The target is a TGS domain-containing protein from Gammaproteobacteria, and the sequence here may be a single domain of it.

Target sequence: GRIMELPKGSTAVDFAYAVPTDVGNSCIACRINRRLAPLSEPLQSGSTVEIVSAPGARPNPTWLNFVVTGKARTHIRHALKLQR

The starting design is a 94-residue minibinder: SSEKLEKQAEKLVEVIEELMRAAKKAKKREKKGFKAQLPQALPAAKILFERVSRDEKIPERDKKRLEKAINKMENFLKKLKEDDDDDDDDDKGQ

The predicted pose of the binder on its target:
């Protein structure tokens, strides 16, 4: 397995935009250490994160309230403007 | 394809039901996180249901399963909102 390096306080949404598979916009849930957890839950170092996605899902504007990475913030804002 | 849509529907039903179970078992603080998150899944589920409903090759049972999961989540979210509204339980206690 590979562990992504993310800033302290990063969430599953930050992770979803950081991974190469580009699953942030379609993210609807996450599992942290194989258990479903809130998307807003801060990740701990060494945690295993799985992103659950669904076709047709759209980013939630409230994600801007808890994401900490610039990549997540930029991509969320961009996706929300294109989907209007 | 009809087979891909059907698998997507089955997956989404399982995730929705698992999310509701997790939210039900969660401590108070985690429940707030799940409450905020659960509405995220509804638009995707409704879009998928519209596509599944239009597909004649998908069995009616599978269409109804997704519809029921959506309805359950909507009712569950309404119930969670009522629990957060700090009902006056003193009247019920007496």

The site on the target combines strand residues (Ala29, Arg31, Val52), a loop running through Leu36 to Leu39, a second loop from Pro55 to Asn60, and the helical Trp63. The binder's first two helices lie against it. All structures and outcomes here come from computation, with no affinity measured. Each variant is compared with the template, the best design up to that point.

What happens when the binder's Gln8 goes to Met and Phe34 to Tyr? The pair is predicted to impair binding. Met8 rests on the target's Pro55, as glutamine did. Tyr34 keeps Ala37 and Pro38 but trades packing on Leu36 for a hydrogen bond to its backbone. That may be a poor exchange, though neither mutation is isolated.

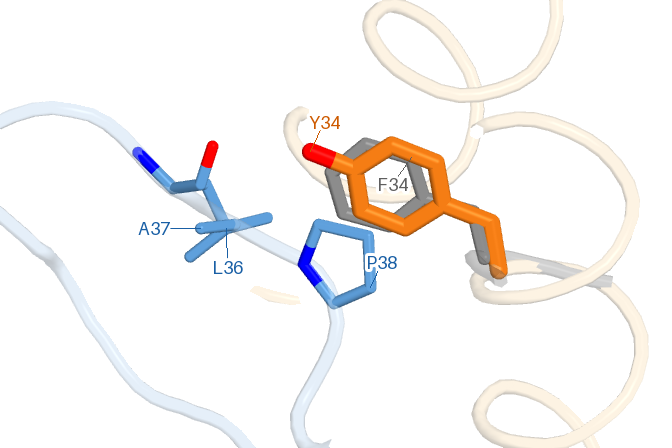
Phe34 to Tyr beside the target's Leu36, Ala37 and Pro38, with the old side chain gray, the new one orange and target residues blue. Each close-up shows one of several predicted models, with close polar atoms joined by dashes; a bond that most other predictions lack is treated as absent in the text.

How does Leu19 to Asn fare? The predicted effect is negative. From the first helix, leucine covers the target's Ala29 and Leu36, whereas asparagine reaches only Leu36. A polar amide probably suits this hydrophobic patch poorly.

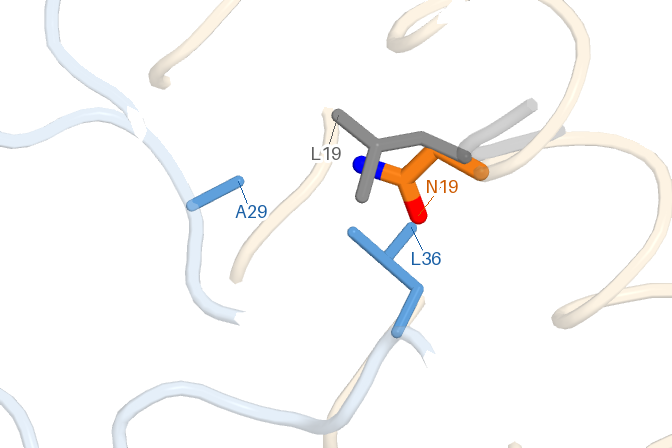
Leu19 to Asn, with the target's Ala29 and Leu36.

What about Ala44 to Leu, in the second helix? Predicted binding is essentially unchanged. Both side chains sit against the target's Ala57, so the extra bulk seems to be tolerated without finding a new partner.

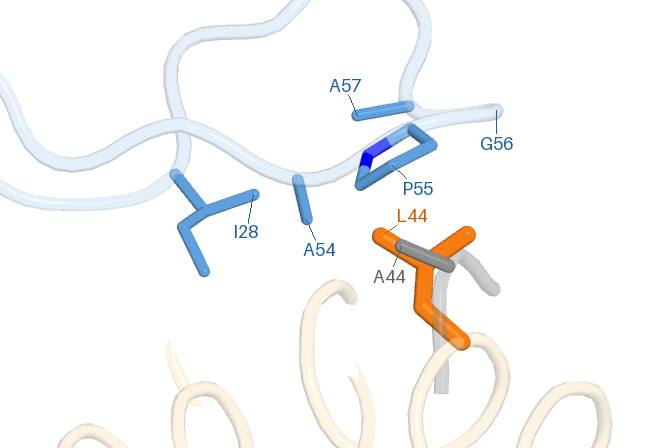
Ala44 to Leu, near the target's Ile28 and Ala54 to Ala57.

Does Glu18 to Asp matter? It makes little predicted difference. The shorter acid retains both the salt bridge to the target's Arg31 and the contact with Leu36, suggesting some latitude in length here.

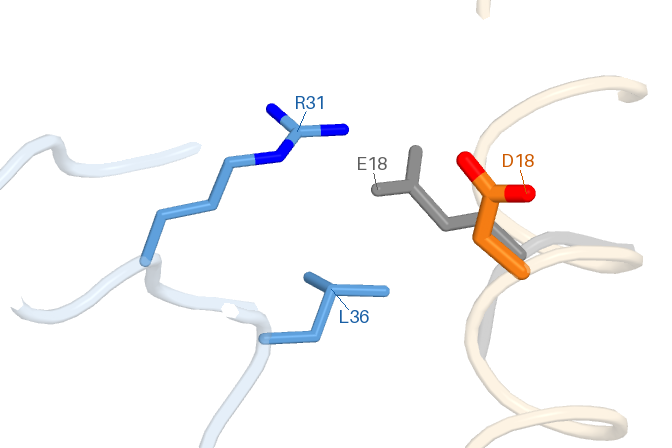
Glu18 to Asp, with the target's Arg31 and Leu36.

What comes of Gln37 to Phe with Gln40 to Ile? They are predicted to weaken binding severely, and the model cannot place the binder reliably. In the template, Gln37 hydrogen-bonds to the backbone of the target's Leu39, and Gln40 to the Arg58 backbone and to Asn60. Neither hydrophobic replacement can form such side-chain bonds, a plausible cause of the joint loss.

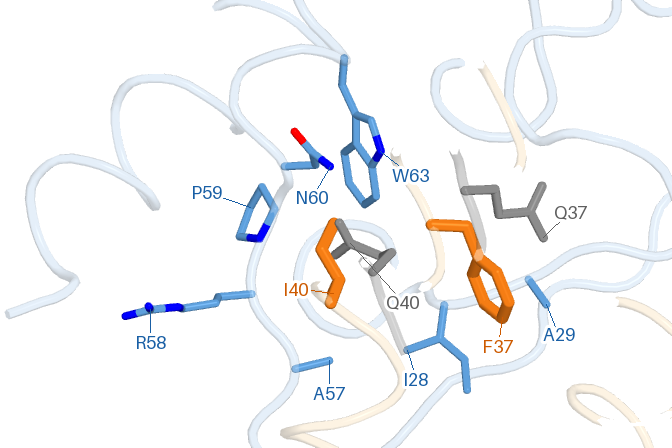
Gln37 to Phe and Gln40 to Ile, near the target's Ile28, Ala29, Arg58, Asn60 and Trp63.

And Val15 to Glu with Leu19 to Tyr? The predicted effect is strongly negative, leaving the binding geometry uncertain. Val15 originally lies on the target's Val52, and Leu19 on Ala29 and Leu36. A charge against nonpolar surface, a ring too large for the space, or both could be responsible.

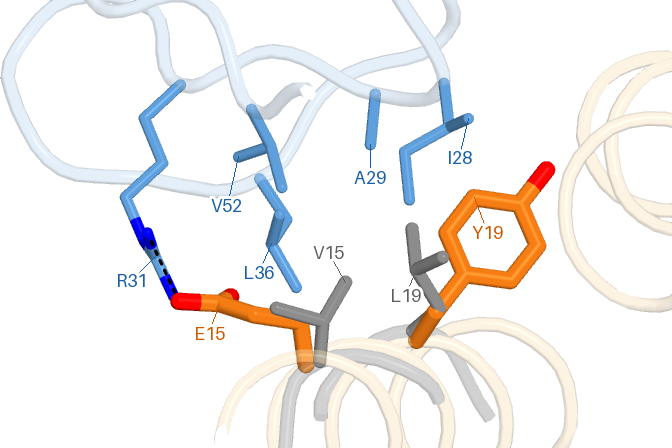
Val15 to Glu and Leu19 to Tyr, with the target's Ala29, Leu36 and Val52.

What do Pro43 to Arg and Ile58 to Val do? Together they are predicted to improve binding, and this variant becomes the template. Neither original residue holds a lasting contact with the target, nor does Val58, and Arg43 only grazes the target's Arg58. The binder's Gln40 meanwhile swaps its hydrogen bond to Asn60 for one to the Cys27 backbone. Removing a proline may let the second helix settle better, but the mutations are not separated.

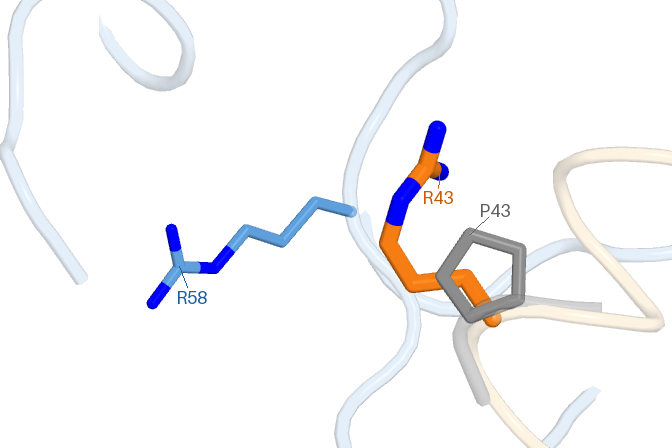
Pro43 to Arg, beside the target's Arg58.

What is the effect of Gln40 to Asn? Predicted binding stays about level, so glutamine remains. The shorter amide still bonds to the backbone of the target's Arg58, but gives up the Cys27 bond and the packing on Ile28 and Trp63. The binder's Arg43 now leans on Arg58, perhaps compensating.

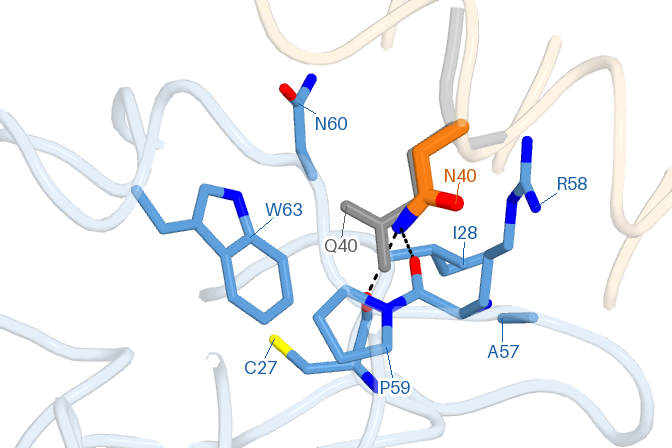
Gln40 to Asn, among the target's Cys27, Ile28, Arg58, Asn60 and Trp63.

How do Glu30 to Arg and Gln37 to Val perform? This combination is predicted to weaken binding. Arg30 stays on the target's Pro38 and replaces a like-charge approach to Glu41 with a salt bridge. Val37 still touches Leu39 but cannot hydrogen-bond to its backbone. That loss may matter, though the pair cannot show which mutation is costly.

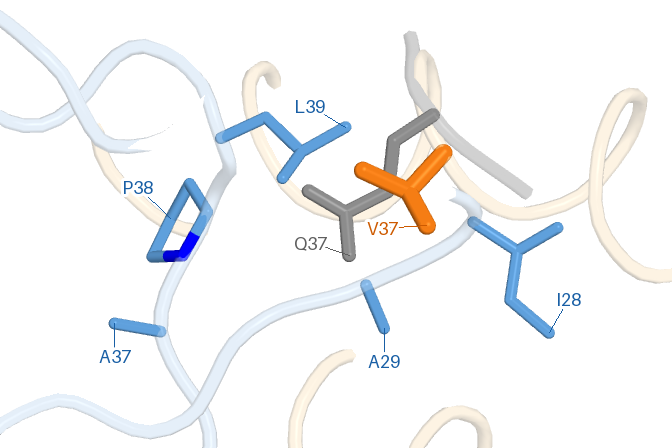
Gln37 to Val, near the target's Ile28, Ala29 and Ala37 to Leu39.

What if Leu19 to Asn is combined with Gln37 to Arg? The predicted effect is sharply negative, and no dependable binding arrangement emerges. Leucine's cover of the target's Ala29 and Leu36 and glutamine's bond to Leu39 are disturbed at once. Asn19 alone cost less on the earlier template, hinting that the long, charged Arg37 adds to the damage.

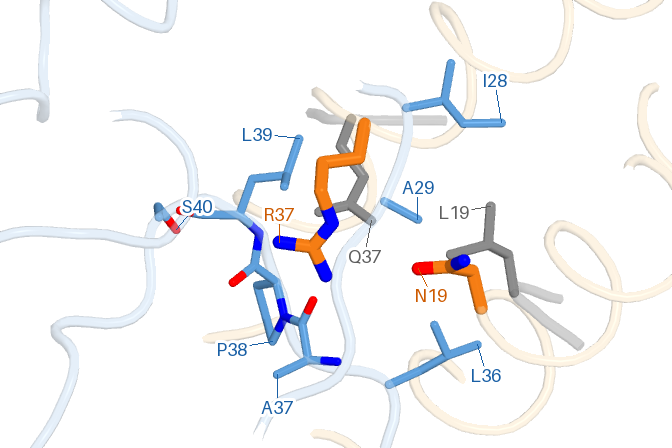
Leu19 to Asn and Gln37 to Arg, overlaid on the template's pose near the target's Ala29, Leu36 and Leu39.

What follows from Glu18 to Ala and Phe34 to Ala? They are predicted to impair binding greatly, and the binder's position becomes uncertain. Alanine can supply neither the salt bridge to the target's Arg31 nor a ring spanning Leu36, Ala37 and Pro38. At least one of these side chains seems important.

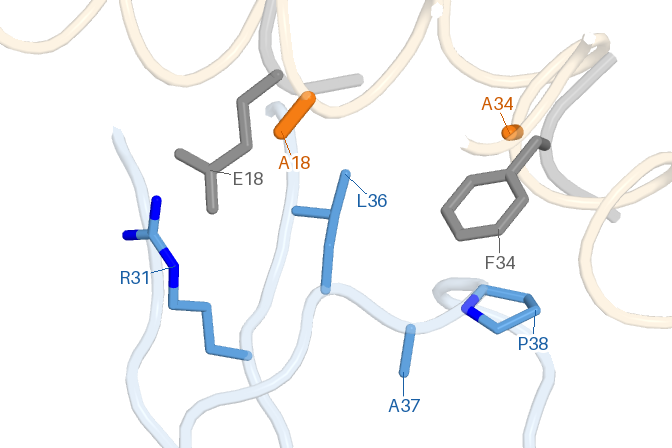
Glu18 to Ala and Phe34 to Ala, with the target's Arg31 and Leu36 to Pro38.

How does Glu30 to Arg do by itself? It is predicted to weaken binding. Glutamate packs against the target's Pro38 despite the nearby Glu41, while arginine here makes no lasting contact. Since Arg30 variants lose ground with or without a salt bridge, matching charges appears insufficient, and the earlier loss cannot be pinned on Val37.

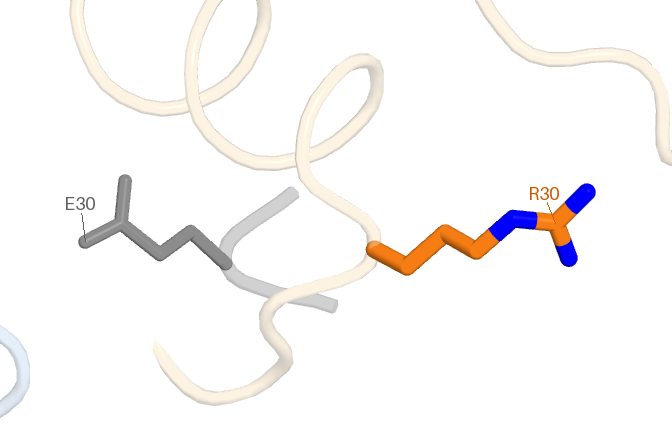
Glu30 to Arg, with the old binder overlaid on the new pose and no target residue near enough to draw.

What about Ala26 to Gly, in a binder loop? The predicted effect is positive, making this the new template. Neither residue steadily touches the target, but the binder's Gln37 gains a hydrogen bond to the backbone of the target's Ile28. Glycine's flexibility may let the helices adjust, although direct contacts offer no explanation.

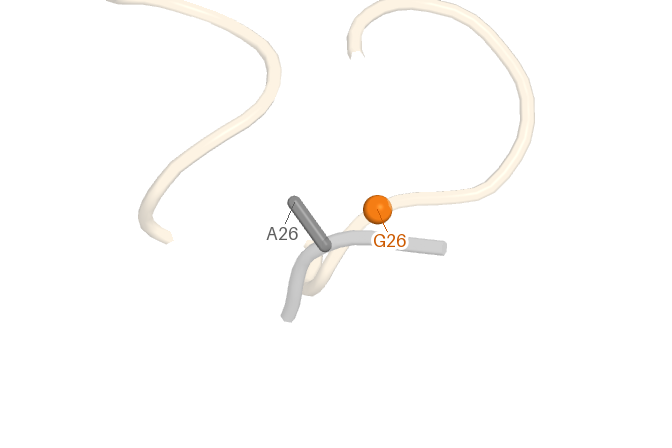
Ala26 to Gly, with no target residue near enough to draw.

What results from Ala22 to Ile with Phe34 to Tyr? They are predicted to impair binding substantially. Ile22 presses on the target's Leu36, which alanine only brushes, and Tyr34 again exchanges packing on Leu36 for a backbone hydrogen bond. Elsewhere, Glu30 leaves Pro38 and Glu41, and Gln37 loses its bond to Ile28. Added bulk around Leu36 may be shifting the binder.

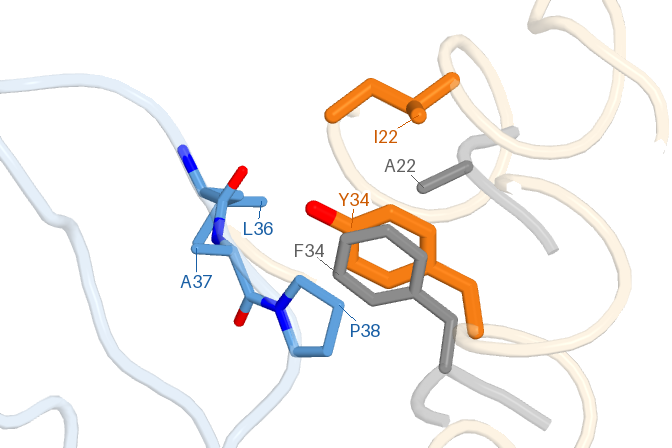
Ala22 to Ile and Phe34 to Tyr, around the target's Leu36, Ala37 and Pro38.

How does Gln40 to Asn fare alongside Ile47 to His? The pair is predicted to strengthen binding and is carried forward. Asn40 keeps the bond to the target's Arg58 backbone, adds one to the Cys27 backbone, and packs on Ala57 and Arg58 instead of Asn60 and Trp63. His47 reaches Pro55 as well as Gly56, which isoleucine already touched. The binder's Arg43 gains Gly56, while Gln8 leaves Pro55. Asn40 alone was neutral on an earlier template, so the benefit may come from histidine or from the combination.

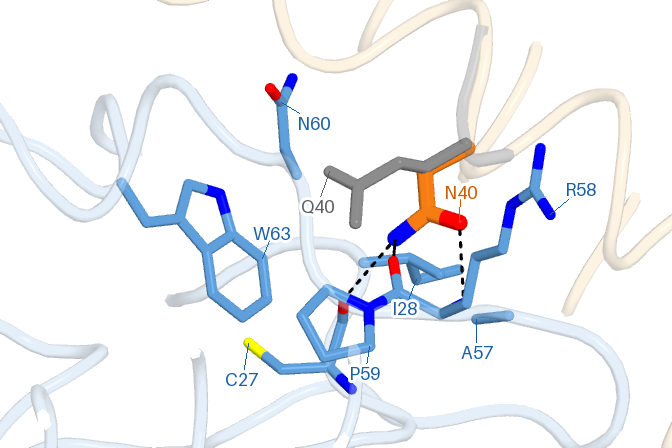
Gln40 to Asn, with the target's Cys27, Ile28, Ala57, Arg58, Asn60 and Trp63.

What happens with Leu19 to Met and Phe34 to Tyr? The predicted effect is negative. Met19 preserves the contacts with the target's Ala29 and Leu36. Tyr34 packs on Leu36 to Pro38 and adds hydrogen bonds to the Leu36 and Ala37 backbones, and the binder's Gln37 gains Pro38. These richer contacts do not explain the decline.

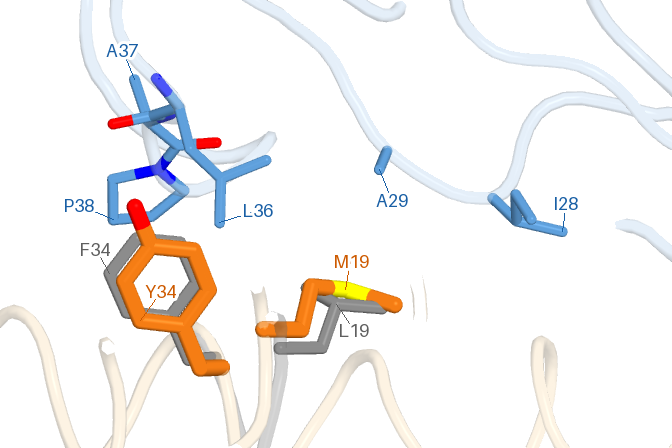
Leu19 to Met and Phe34 to Tyr, near the target's Ala29 and Leu36 to Pro38.

The best design overall carries Ala26 to Gly, Gln40 to Asn, Pro43 to Arg, Ile47 to His and Ile58 to Val. It has a confidently modelled interface and is predicted to bind far better than the start.

Final sequence: SSEKLEKQAEKLVEVIEELMRAAKKGKKREKKGFKAQLPNALRAAKHLFERVSRDEKVPERDKKRLEKAINKMENFLKKLKEDDDDDDDDDKGQ

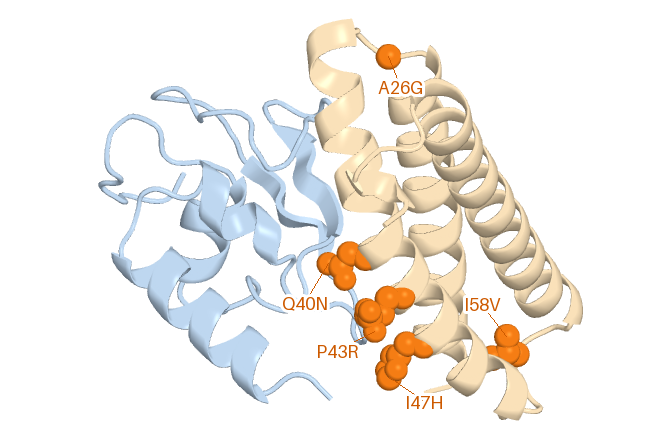
The final complex, with the target pale blue, the binder pale orange and side chains that differ from the start as orange spheres.

What does this target want from a binder? The predictions favor a hydrophobic core: binder Val15 on the target's Val52, Leu19 on Ala29 and Leu36, and Phe34 across Leu36 to Pro38. Beside it, they favor an acid at binder position 18 facing Arg31, and Glu30 against Pro38. Amides suit the target's exposed backbone, with Gln37 bonding to Leu39 and Asn40 to Cys27 and Arg58. Binder Arg43, Ala44 and His47 line the target's Pro55 to Arg58 loop, and Gly26 is favored in the binder's own loop.

The predictions argue against Asn19 and Arg30, each unfavorable alone. Evidence from paired mutations also discourages a charge at 15, extra bulk at 19 or 22, stripping 18 and 34 to alanine, and making 37 and 40 hydrophobic. Every variant with Tyr34 loses ground, though it is never tried alone, a reminder that extra hydrogen bonds need not improve predicted binding.